Designing a nanobody against a Halanaerobium saccharolyticum substrate-binding family protein

The target, a substrate-binding family protein: MLKYFYAMLVTRYKESLELDHKIFDLYEEGLGIVYIDRINKYNSEAIATVLSDRKAGSQMMVNKFITMGHKKIAYVGNIESERFMGYKKAFQENNFKLQDDFIYNTGWNDGYRVGTIAAKKIIKAEKRPTGVVCFNDQVAVGLVQCLQKNDIKVPAEISVSGFDNIEISEYFSPALTTVDIPKRTLARKAVELFVEMIKNKNTADQKRQFIYPVELKYRDSIRKIKQ

The starting nanobody, numbered sequentially along its chain: QVQLVESGGGLVQAGGSLRLSCAASGFTDEILIMHWYRQAPGKEREWVAAIILLVDYTHYADSVKGRFTISRDNAKNTVYLQMNSLKPEDTAVYYCNVLTLSDDGEFDFYWGQGTQVTVSS

Predicted starting complex, target first:
């Protein structure tokens, strides 16, 4: 497919330094390449990339928990991510001290099962958070489902948020508070860059990274805490 | 259900013309790009032309540039391939293909069933 069109859109595949290296080799052979909401880990500066502002999104979510009165706010996700940087930034700006007991590092593991595992750890923990900021919606759904199976009410006992605003987040019970990514805007910009590469094979290079703002999607999975 | 239906193929003498149509129906996702591909017997499928709907831009393979024109009818969700100055080497099954964008930001590709074009010397 891409061989016949002379360009490539990189959006969904398992992250792999080996795969990113192979894609970079194609870029150096002259193939037009656009990464969508991810970065080529082998060499990110040369390849056109369209991104959501993940750090700002996570920071915004943690600030929402804080304005709703939460002080014991856990993070479930990869601590090497921009989303964790946003979590830390929100704590720093509000003079909250990071507590290792509330950081549930998942590494690059992802999905509903990751959320289930984290919920079991939270249930057994000596200190229980009142709010949990999950790396993404799948982790959040798995976490909430496990909490509910163990008779812990969401949001009444533990508030939970996600990231991405995937379809299930709206229809889940409770409907999941999350961060909305401008998925269509990212895709449209990527197609525009793709067309520029087709028109101007040698080009092109002005700005290589385009970062787009995200929005908080407030739903039913977090609650205000009384003093 | 999503469907792509090609039509307009047939037998034509060298130097002649044909107009292919690709009618898209049942799509709920946004169609971003519509393509024509072709596959001659014993050969790999090759790209022929594209219309990039987002920016109203057309692009052609070198082998057909100047002879083929891709166009669309927005009201009918239909794309056309006007093929002029046909050569025996244009003989192939011609396929319509679309790239879509879902509400979740996912790209998908869909193929039609193909229509036969035969150019006799």
């Amino acid at each position: 497919m891409l061989k016949y069109f002379y360009a490539m859109l990189v959006t969904r595949y398992k992250e792999s330094l080996e795969l990113d290296h192979k894609i970079f080799d194609l870029y150096e052979e002259g193939l037009g390449i656009v990464y969508i909401d991810r970065i080529n880990k082998y060499n990110s500066e040369a390849i056109a990339t369209v991104l959501s502002d993940r750090k700002a999104g996570s920071q915004m979510m943690v600030n929402k928990f804080i304005t709703m009165g939460h002080k014991k706010i856990a993070y479930v996700g990869n601590i090497e991510s921009e989303r964790f940087m946003g979590y830390k930034k929100a704590f720093q700006e509000n003079n909250f001290k990071l507590q290792d007991d509330f950081i549930y590092n998942t590494g690059w593991n992802d999905g509903y099962r990751v959320g289930t595992i984290a919920a079991k750890k939270i249930i057994k923990a000596e200190k229980r958070p009142t709010g949990v900021v999950c790396f993404n919606d799948q982790v959040a759904v798995g976490l909430v489902q496990c909490l509910q199976k163990n008779d812990i009410k969401v949001p009444a006992e533990i508030s939970v948020s996600g990231f991405d605003n995937i379809e299930i987040s709206e229809y889940f019970s409770p409907a999941l508070t999350t961060v909305d990514i401008p998925k269509r805007t990212l895709a449209r910009k990527a197609v525009e860059l793709f067309v520029e590469m087709i028109k101007n094979k040698n080009t092109a290079d002005q700005k290589r990274q385009f970062i787009y703002p995200v929005e908080l999607k407030y739903r039913d999975s977090i609650r205000k805490i009384k003093q | 259900q999503v469907q792509l239906v090609e039509s307009g193929g047939g037998l034509v003498q060298a130097g002649g013309s044909l107009r292919l149509s690709c009618a898209a129906s049942g799509f709920t996702d946004e169609i971003l790009i519509m393509h024509w591909y072709r596959q001659a017997p014993g050969k790999e499928r090759e790209w022929v032309a594209a219309i990039i709907l987002l920016v109203d831009y057309t692009h052609y393979a070198d082998s057909v540039k100047g002879r083929f024109t891709i166009s669309r009818d927005n009201a009918k969700n239909t794309v056309y391939l006007q093929m002029n100055s046909l050569k025996p080497e244009d003989t192939a099954v011609y396929y319509c293909n679309v790239l879509t964008l879902s509400d979740d930001g996912e790209f998908d590709f869909y193929w039609g069933q193909g229509t036969q074009v035969t150019v006799s010397s």

Every structure and outcome here is computed rather than measured.

Problem 1. The starting binder is the working design, and has no reliable pose on the target. Is its Glu30Ser, Val55Gly, Asp104Ser, Phe107Leu variant worth pursuing?

Solution. No, it is predicted to bind worse. Its pose is also uncertain, so contacts cannot explain why.

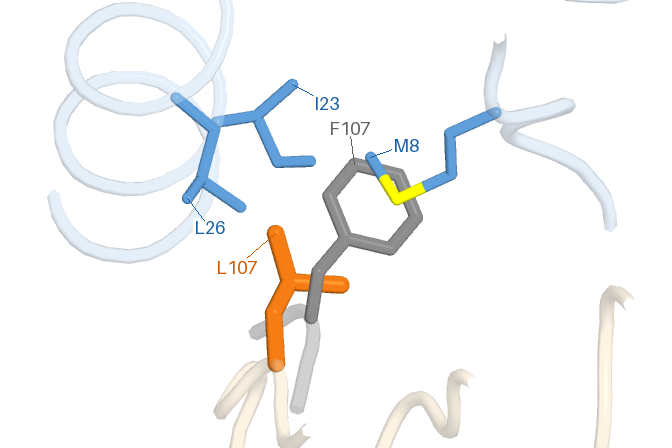
Phe107Leu with target Met8, Ile23 and Leu26, the old binder overlaid on the new pose (old side chain gray, new orange, target blue). These views use one predicted model apiece and draw its polar contacts as dashes; the discussion ignores those that don't recur across predictions.

Problem 2. In what direction, if any, do Glu30Arg, His59Lys, Leu101Arg and Phe107Tyr move binding?

Solution. Downward, by prediction. Adding positive charge to all three binding loops (CDRs) yields no settled pose.

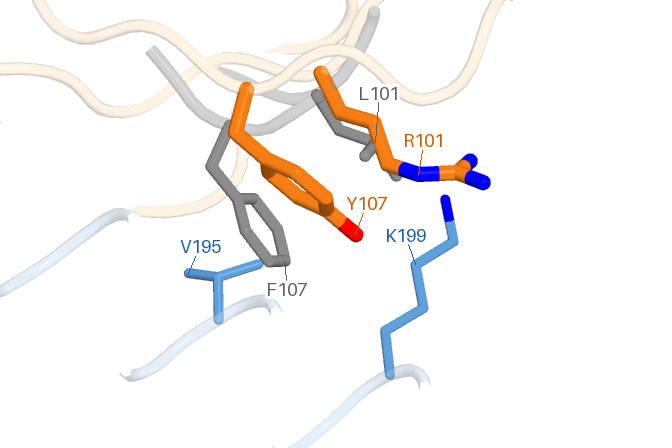
Phe107Tyr and Leu101Arg, overlaid, with target Val195 and Lys199.

Problem 3. Do Glu30Arg, Asp103Gly, Asp104Ser and Glu106Leu help or harm binding?

Solution. They harm predicted binding. With these acidic side chains gone, the binder's placement remains unresolved.

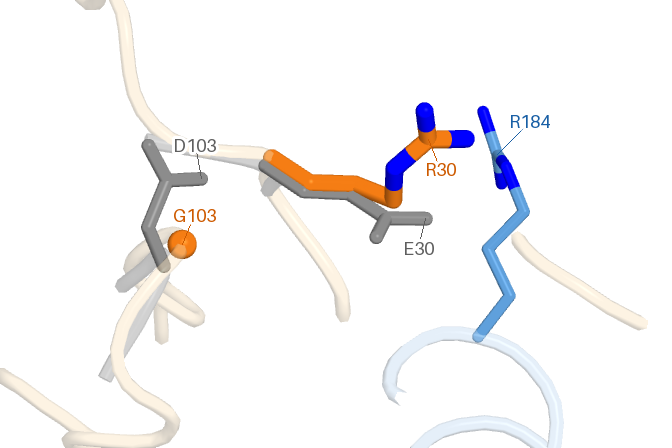
Glu30Arg and Asp103Gly, overlaid, with target Arg184.

Problem 4. Do Glu30Ile, Leu54Ile and Asp103Ser compromise binding?

Solution. Yes, modelled binding is compromised, with no dependable contacts to suggest a cause.

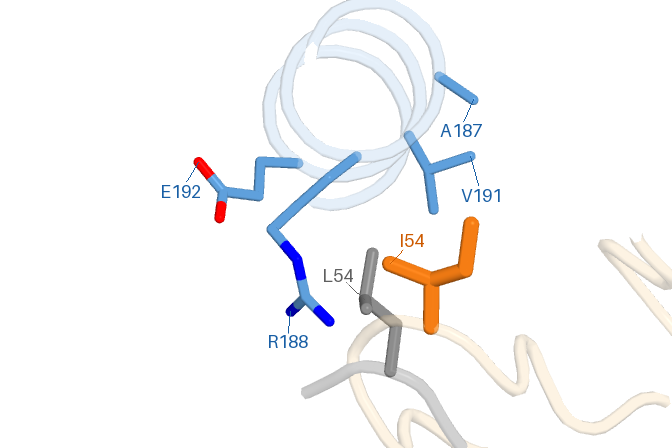
Leu54Ile with target Ala187, Arg188, Val191 and Glu192.

Problem 5. Do Ile52Asn, Leu54Arg, Asn97Asp and Gly105Pro disrupt association with the target?

Solution. Yes, association is expected to weaken, and the pose stays in doubt.

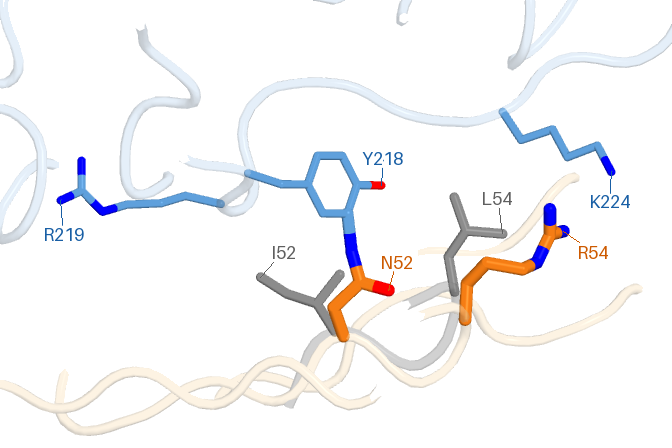
Leu54Arg and Ile52Asn, overlaid, with target Tyr218, Arg219 and Lys224.

Problem 6. Is the Ala50Lys, Asp103Glu, Asp104Gly, Phe107Trp variant worth pursuing?

Solution. No, its computed binding is worse, again without a trustworthy pose to interpret.

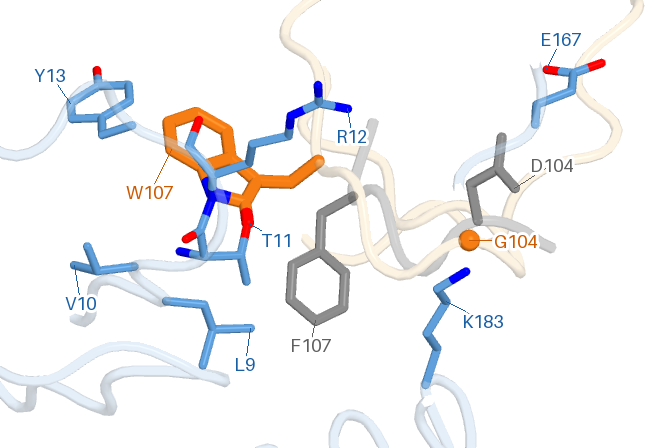
Phe107Trp and Asp104Gly with target Leu9 through Tyr13, Glu167 and Lys183.

Problem 7. The working design is still the starting sequence. Which way, if any, do His35Trp, Asp104Trp and Glu106Leu move binding?

Solution. Sharply upward in the prediction, and this becomes the working design. A defined pose appears. In CDR3, Trp104 lies against target Arg12, Tyr13, Gln138 and Ile166, hydrogen-bonding to Gln138 and, through its backbone, to Arg12. Binder Leu106 meets target Ile36, Asp37 and Lys183, while binder Trp35 makes no consistent contact. Replacing acids with large hydrophobic groups probably lets CDR3 bury surface. No mutation is isolated, though step 3 shows that Glu106Leu does not guarantee a gain.

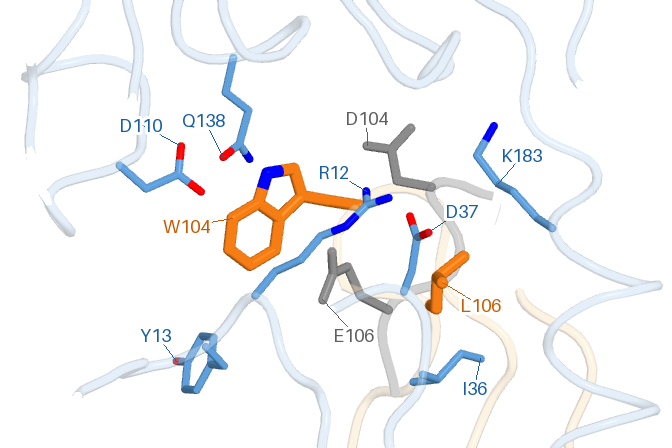
Asp104Trp and Glu106Leu, overlaid, with target Arg12, Tyr13, Ile36, Gln138 and Lys183.

Problem 8. Consider Asp103Tyr, Trp104Gln, Gly105Trp and Phe107Ile. Binder Asp103 touches target Ile166, forms a salt bridge with Lys183 and hydrogen-bonds to the Glu167 backbone. Binder Gly105 grazes target Arg12, and binder Phe107 rests on target Ile36, Ala187, Ala190 and Val191. Do the mutations help or harm?

Solution. They greatly harm predicted binding. Tyr103 only brushes the former partners, Gln104 keeps just target Ile166, and Trp105 finds no lasting partner. Ile107 sits against target Thr11 and Ile36. Lost polar bonds and aromatic packing likely outweigh binder Leu106's new contact with target Leu186.

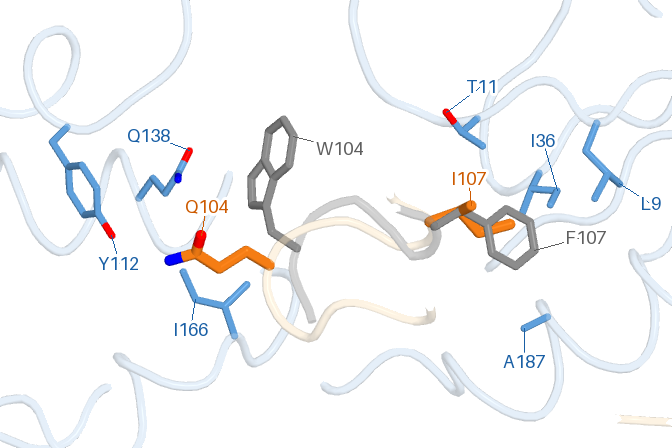
Phe107Ile and Trp104Gln with target Thr11, Ile36, Gln138 and Ile166.

Problem 9. Binder Glu30 forms a salt bridge with target Arg184. Do Glu30Ile, Trp35His, Asp103Gly and Trp104Ser compromise binding?

Solution. Yes, computed binding falls. The pose shifts and CDR2 contacts rearrange. Ile30 meets target Lys183, Arg184 and Ala187, and His35 hydrogen-bonds to target Tyr4. Gly103 makes only glancing contact, and Ser104 retains just the backbone bond to target Arg12. The new contacts apparently cannot replace the salt bridges and the ring at 104.

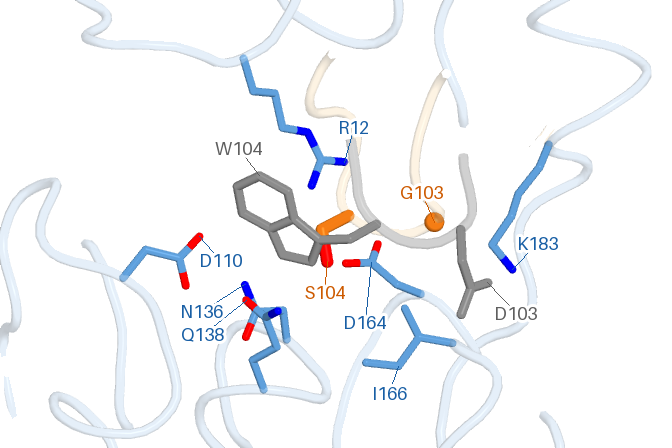
Trp104Ser and Asp103Gly with target Arg12, Gln138, Ile166 and Lys183.

Problem 10. Binder Ile52 touches target Phe194 and Val195. Binder Leu54 lies on target Arg188 and Val191, its backbone bonding to that arginine. Do Ile52Tyr, Leu54Tyr and Phe107Leu disrupt association?

Solution. Yes, severely, as modelled. Tyr52 additionally reaches target Ile198, and Tyr54 lies on target Arg188 and Glu192. However, the binder shifts: Leu107 touches only target Val10, and Asp103 loses its hold on target Ile166 and the Glu167 backbone. A displaced CDR3 may cost more than contacts gained elsewhere repay.

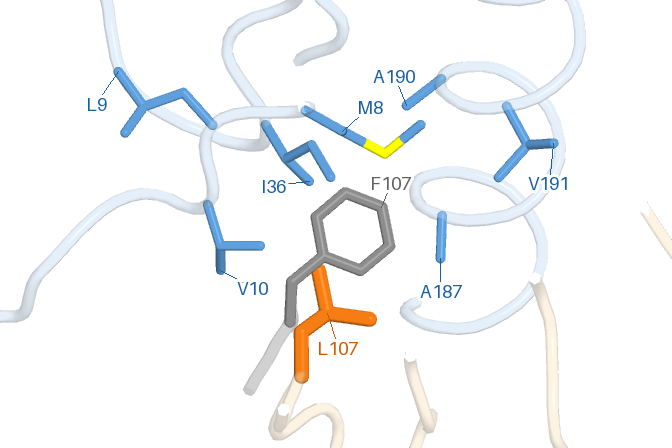
Phe107Leu with target Val10, Ile36, Ala187, Ala190 and Val191.

Problem 11. In the binder, Ile33 touches target Phe194, Leu99 has no regular partner, and Phe109 skims target Leu9. Is the Ile33Leu, Leu54Phe, Leu99Phe, Phe109Leu variant worth pursuing?

Solution. No, it is predicted to bind far worse and loses its defined pose. Every replacement is still hydrophobic, so shape may be the trouble, but no single mutation can be blamed.

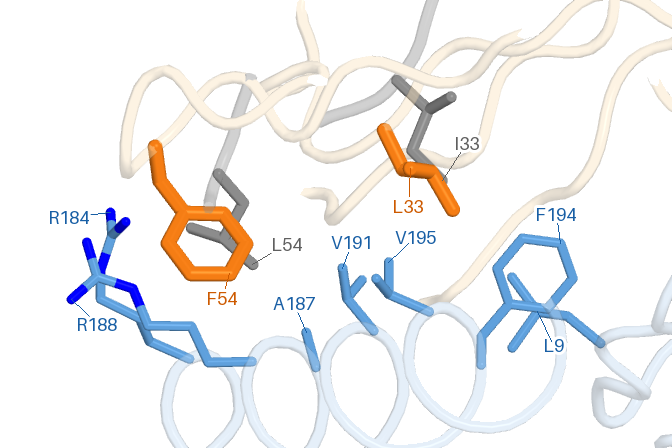
Leu54Phe and Ile33Leu with target Arg188, Val191 and Phe194.

Problem 12. The working design still has Ile52 and Leu54 on the target helix, Phe107 between that helix and target Ile36, and Leu99 without a partner. Which way, if any, do Ile52Tyr, Leu54Tyr, Leu99Gly and Phe107Leu move binding?

Solution. Upward, by prediction, and all four join the working design. Tyr52 covers target Phe194, Val195 and Ile198. Tyr54 lies on target Arg188 and hydrogen-bonds to Glu192, while Leu107 meets target Thr11 and Ile36. Binder Glu30 adds a salt bridge to target Arg188, and binder Leu32 gains target Ala187 and Val191, although binder Ile33 leaves target Phe194.

Only Leu99Gly separates this variant from that of step 10, so it makes the difference in this combination. Gly99 has no stable contact with the target, which suggests an indirect effect, perhaps room or flexibility for CDR3 to stay seated while the tyrosines engage.

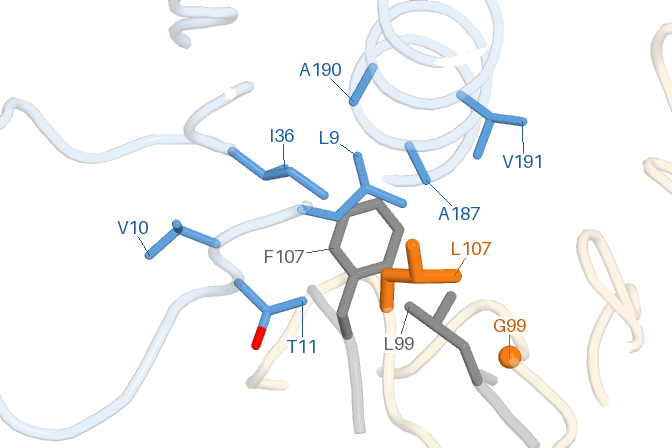
Phe107Leu and Leu99Gly with target Thr11, Ile36, Ala187 and Val191.

Problem 13. Binder Trp104 now rests on target Asn136 and Gln138, and binder Asp103 still pairs with target Lys183. Do Tyr54Leu, Asp103Ser and Trp104Asp help or harm?

Solution. They do great harm to modelled binding. Leu54 keeps target Arg188 but loses Glu192, and Ser103 offers target Lys183 only a backbone hydrogen bond. Asp104 bonds to the backbone of target Glu167 but sits near its negative charge. CDR1 also loses contacts. The missing rings and salt bridges probably share the blame.

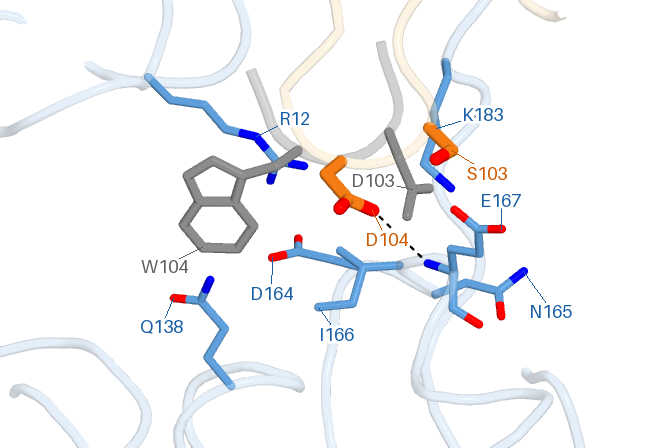
Trp104Asp and Asp103Ser with target Arg12, Gln138, Glu167 and Lys183.

Problem 14. Binder Gly105 bonds backbone to backbone with target Arg12, and binder Leu106 nestles among target Arg12, Ile36, Asp37, Lys183 and Leu186. Do Tyr54Lys, Gly105Lys, Leu106Ile and Leu107Ile compromise binding?

Solution. Yes, predicted binding drops steeply, and no reliable pose remains. The lysines might be repelled by target Arg188 and Arg12, and the isoleucines, which branch closer to the backbone, might fit poorly.

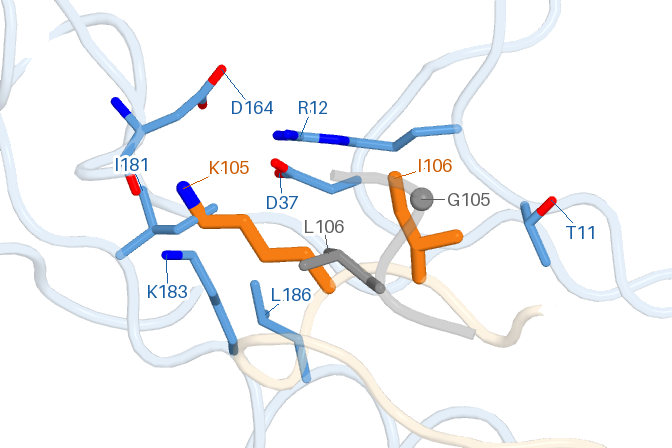
Leu106Ile and Gly105Lys, overlaid on the earlier pose, with target Arg12, Asp37, Lys183 and Leu186.

Problem 15. Binder Val55 touches target Glu192 and Val195, beside the patch under binder Tyr52. Do Tyr52Glu, Val55Thr and Asp103Tyr disrupt association?

Solution. Yes, computed association is far weaker, and the placement becomes uncertain. Plausibly, Glu52 brings charge to a hydrophobic patch while Tyr103 forfeits the salt bridge to target Lys183.

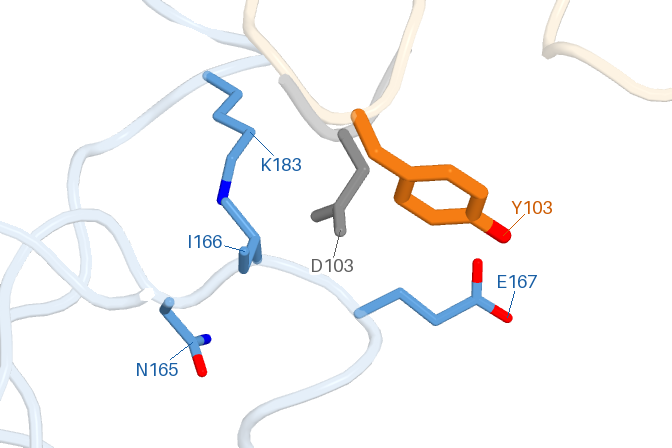
Asp103Tyr with target Asn165, Ile166, Glu167 and Lys183.

The best design comes from step 12 and is predicted to bind far better than the start. It carries His35Trp, Ile52Tyr, Leu54Tyr, Leu99Gly, Asp104Trp, Glu106Leu and Phe107Leu.

Final sequence: QVQLVESGGGLVQAGGSLRLSCAASGFTDEILIMWWYRQAPGKEREWVAAIYLYVDYTHYADSVKGRFTISRDNAKNTVYLQMNSLKPEDTAVYYCNVGTLSDWGLLDFYWGQGTQVTVSS

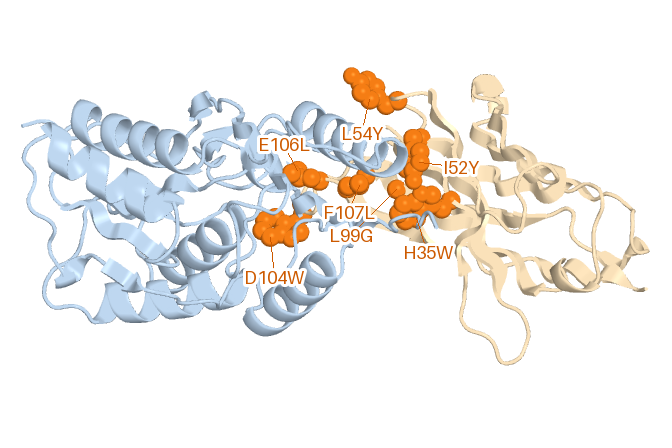
The final complex, target pale blue and binder pale orange, with mutated side chains as orange spheres.

The predictions favor a CDR3 that combines polar anchors with hydrophobic bulk. That means aspartate at 103 for target Lys183 and the Glu167 backbone, tryptophan at 104 against target Gln138, glycine at 105 beside target Arg12, and leucines at 106 and 107 around target Ile36.

Along the target helix from Lys183 to Lys199, they favor an acid at binder position 30 for target Arg184 and Arg188, and nonpolar or aromatic side chains at 32, 33, 35, 52, 55 and 57 over target Val191, Phe194, Val195 and Ile198. Tyrosine at 54 adds a hydrogen bond to target Glu192. The binder's Tyr52, Tyr54 and Leu107 combination pays off with glycine at 99, but not with leucine there.

The predictions disfavor variants that replace binder Asp103 or Trp104, enlarge Gly105, or put charge at 52 or 54, though each of these changes is seen only alongside other mutations.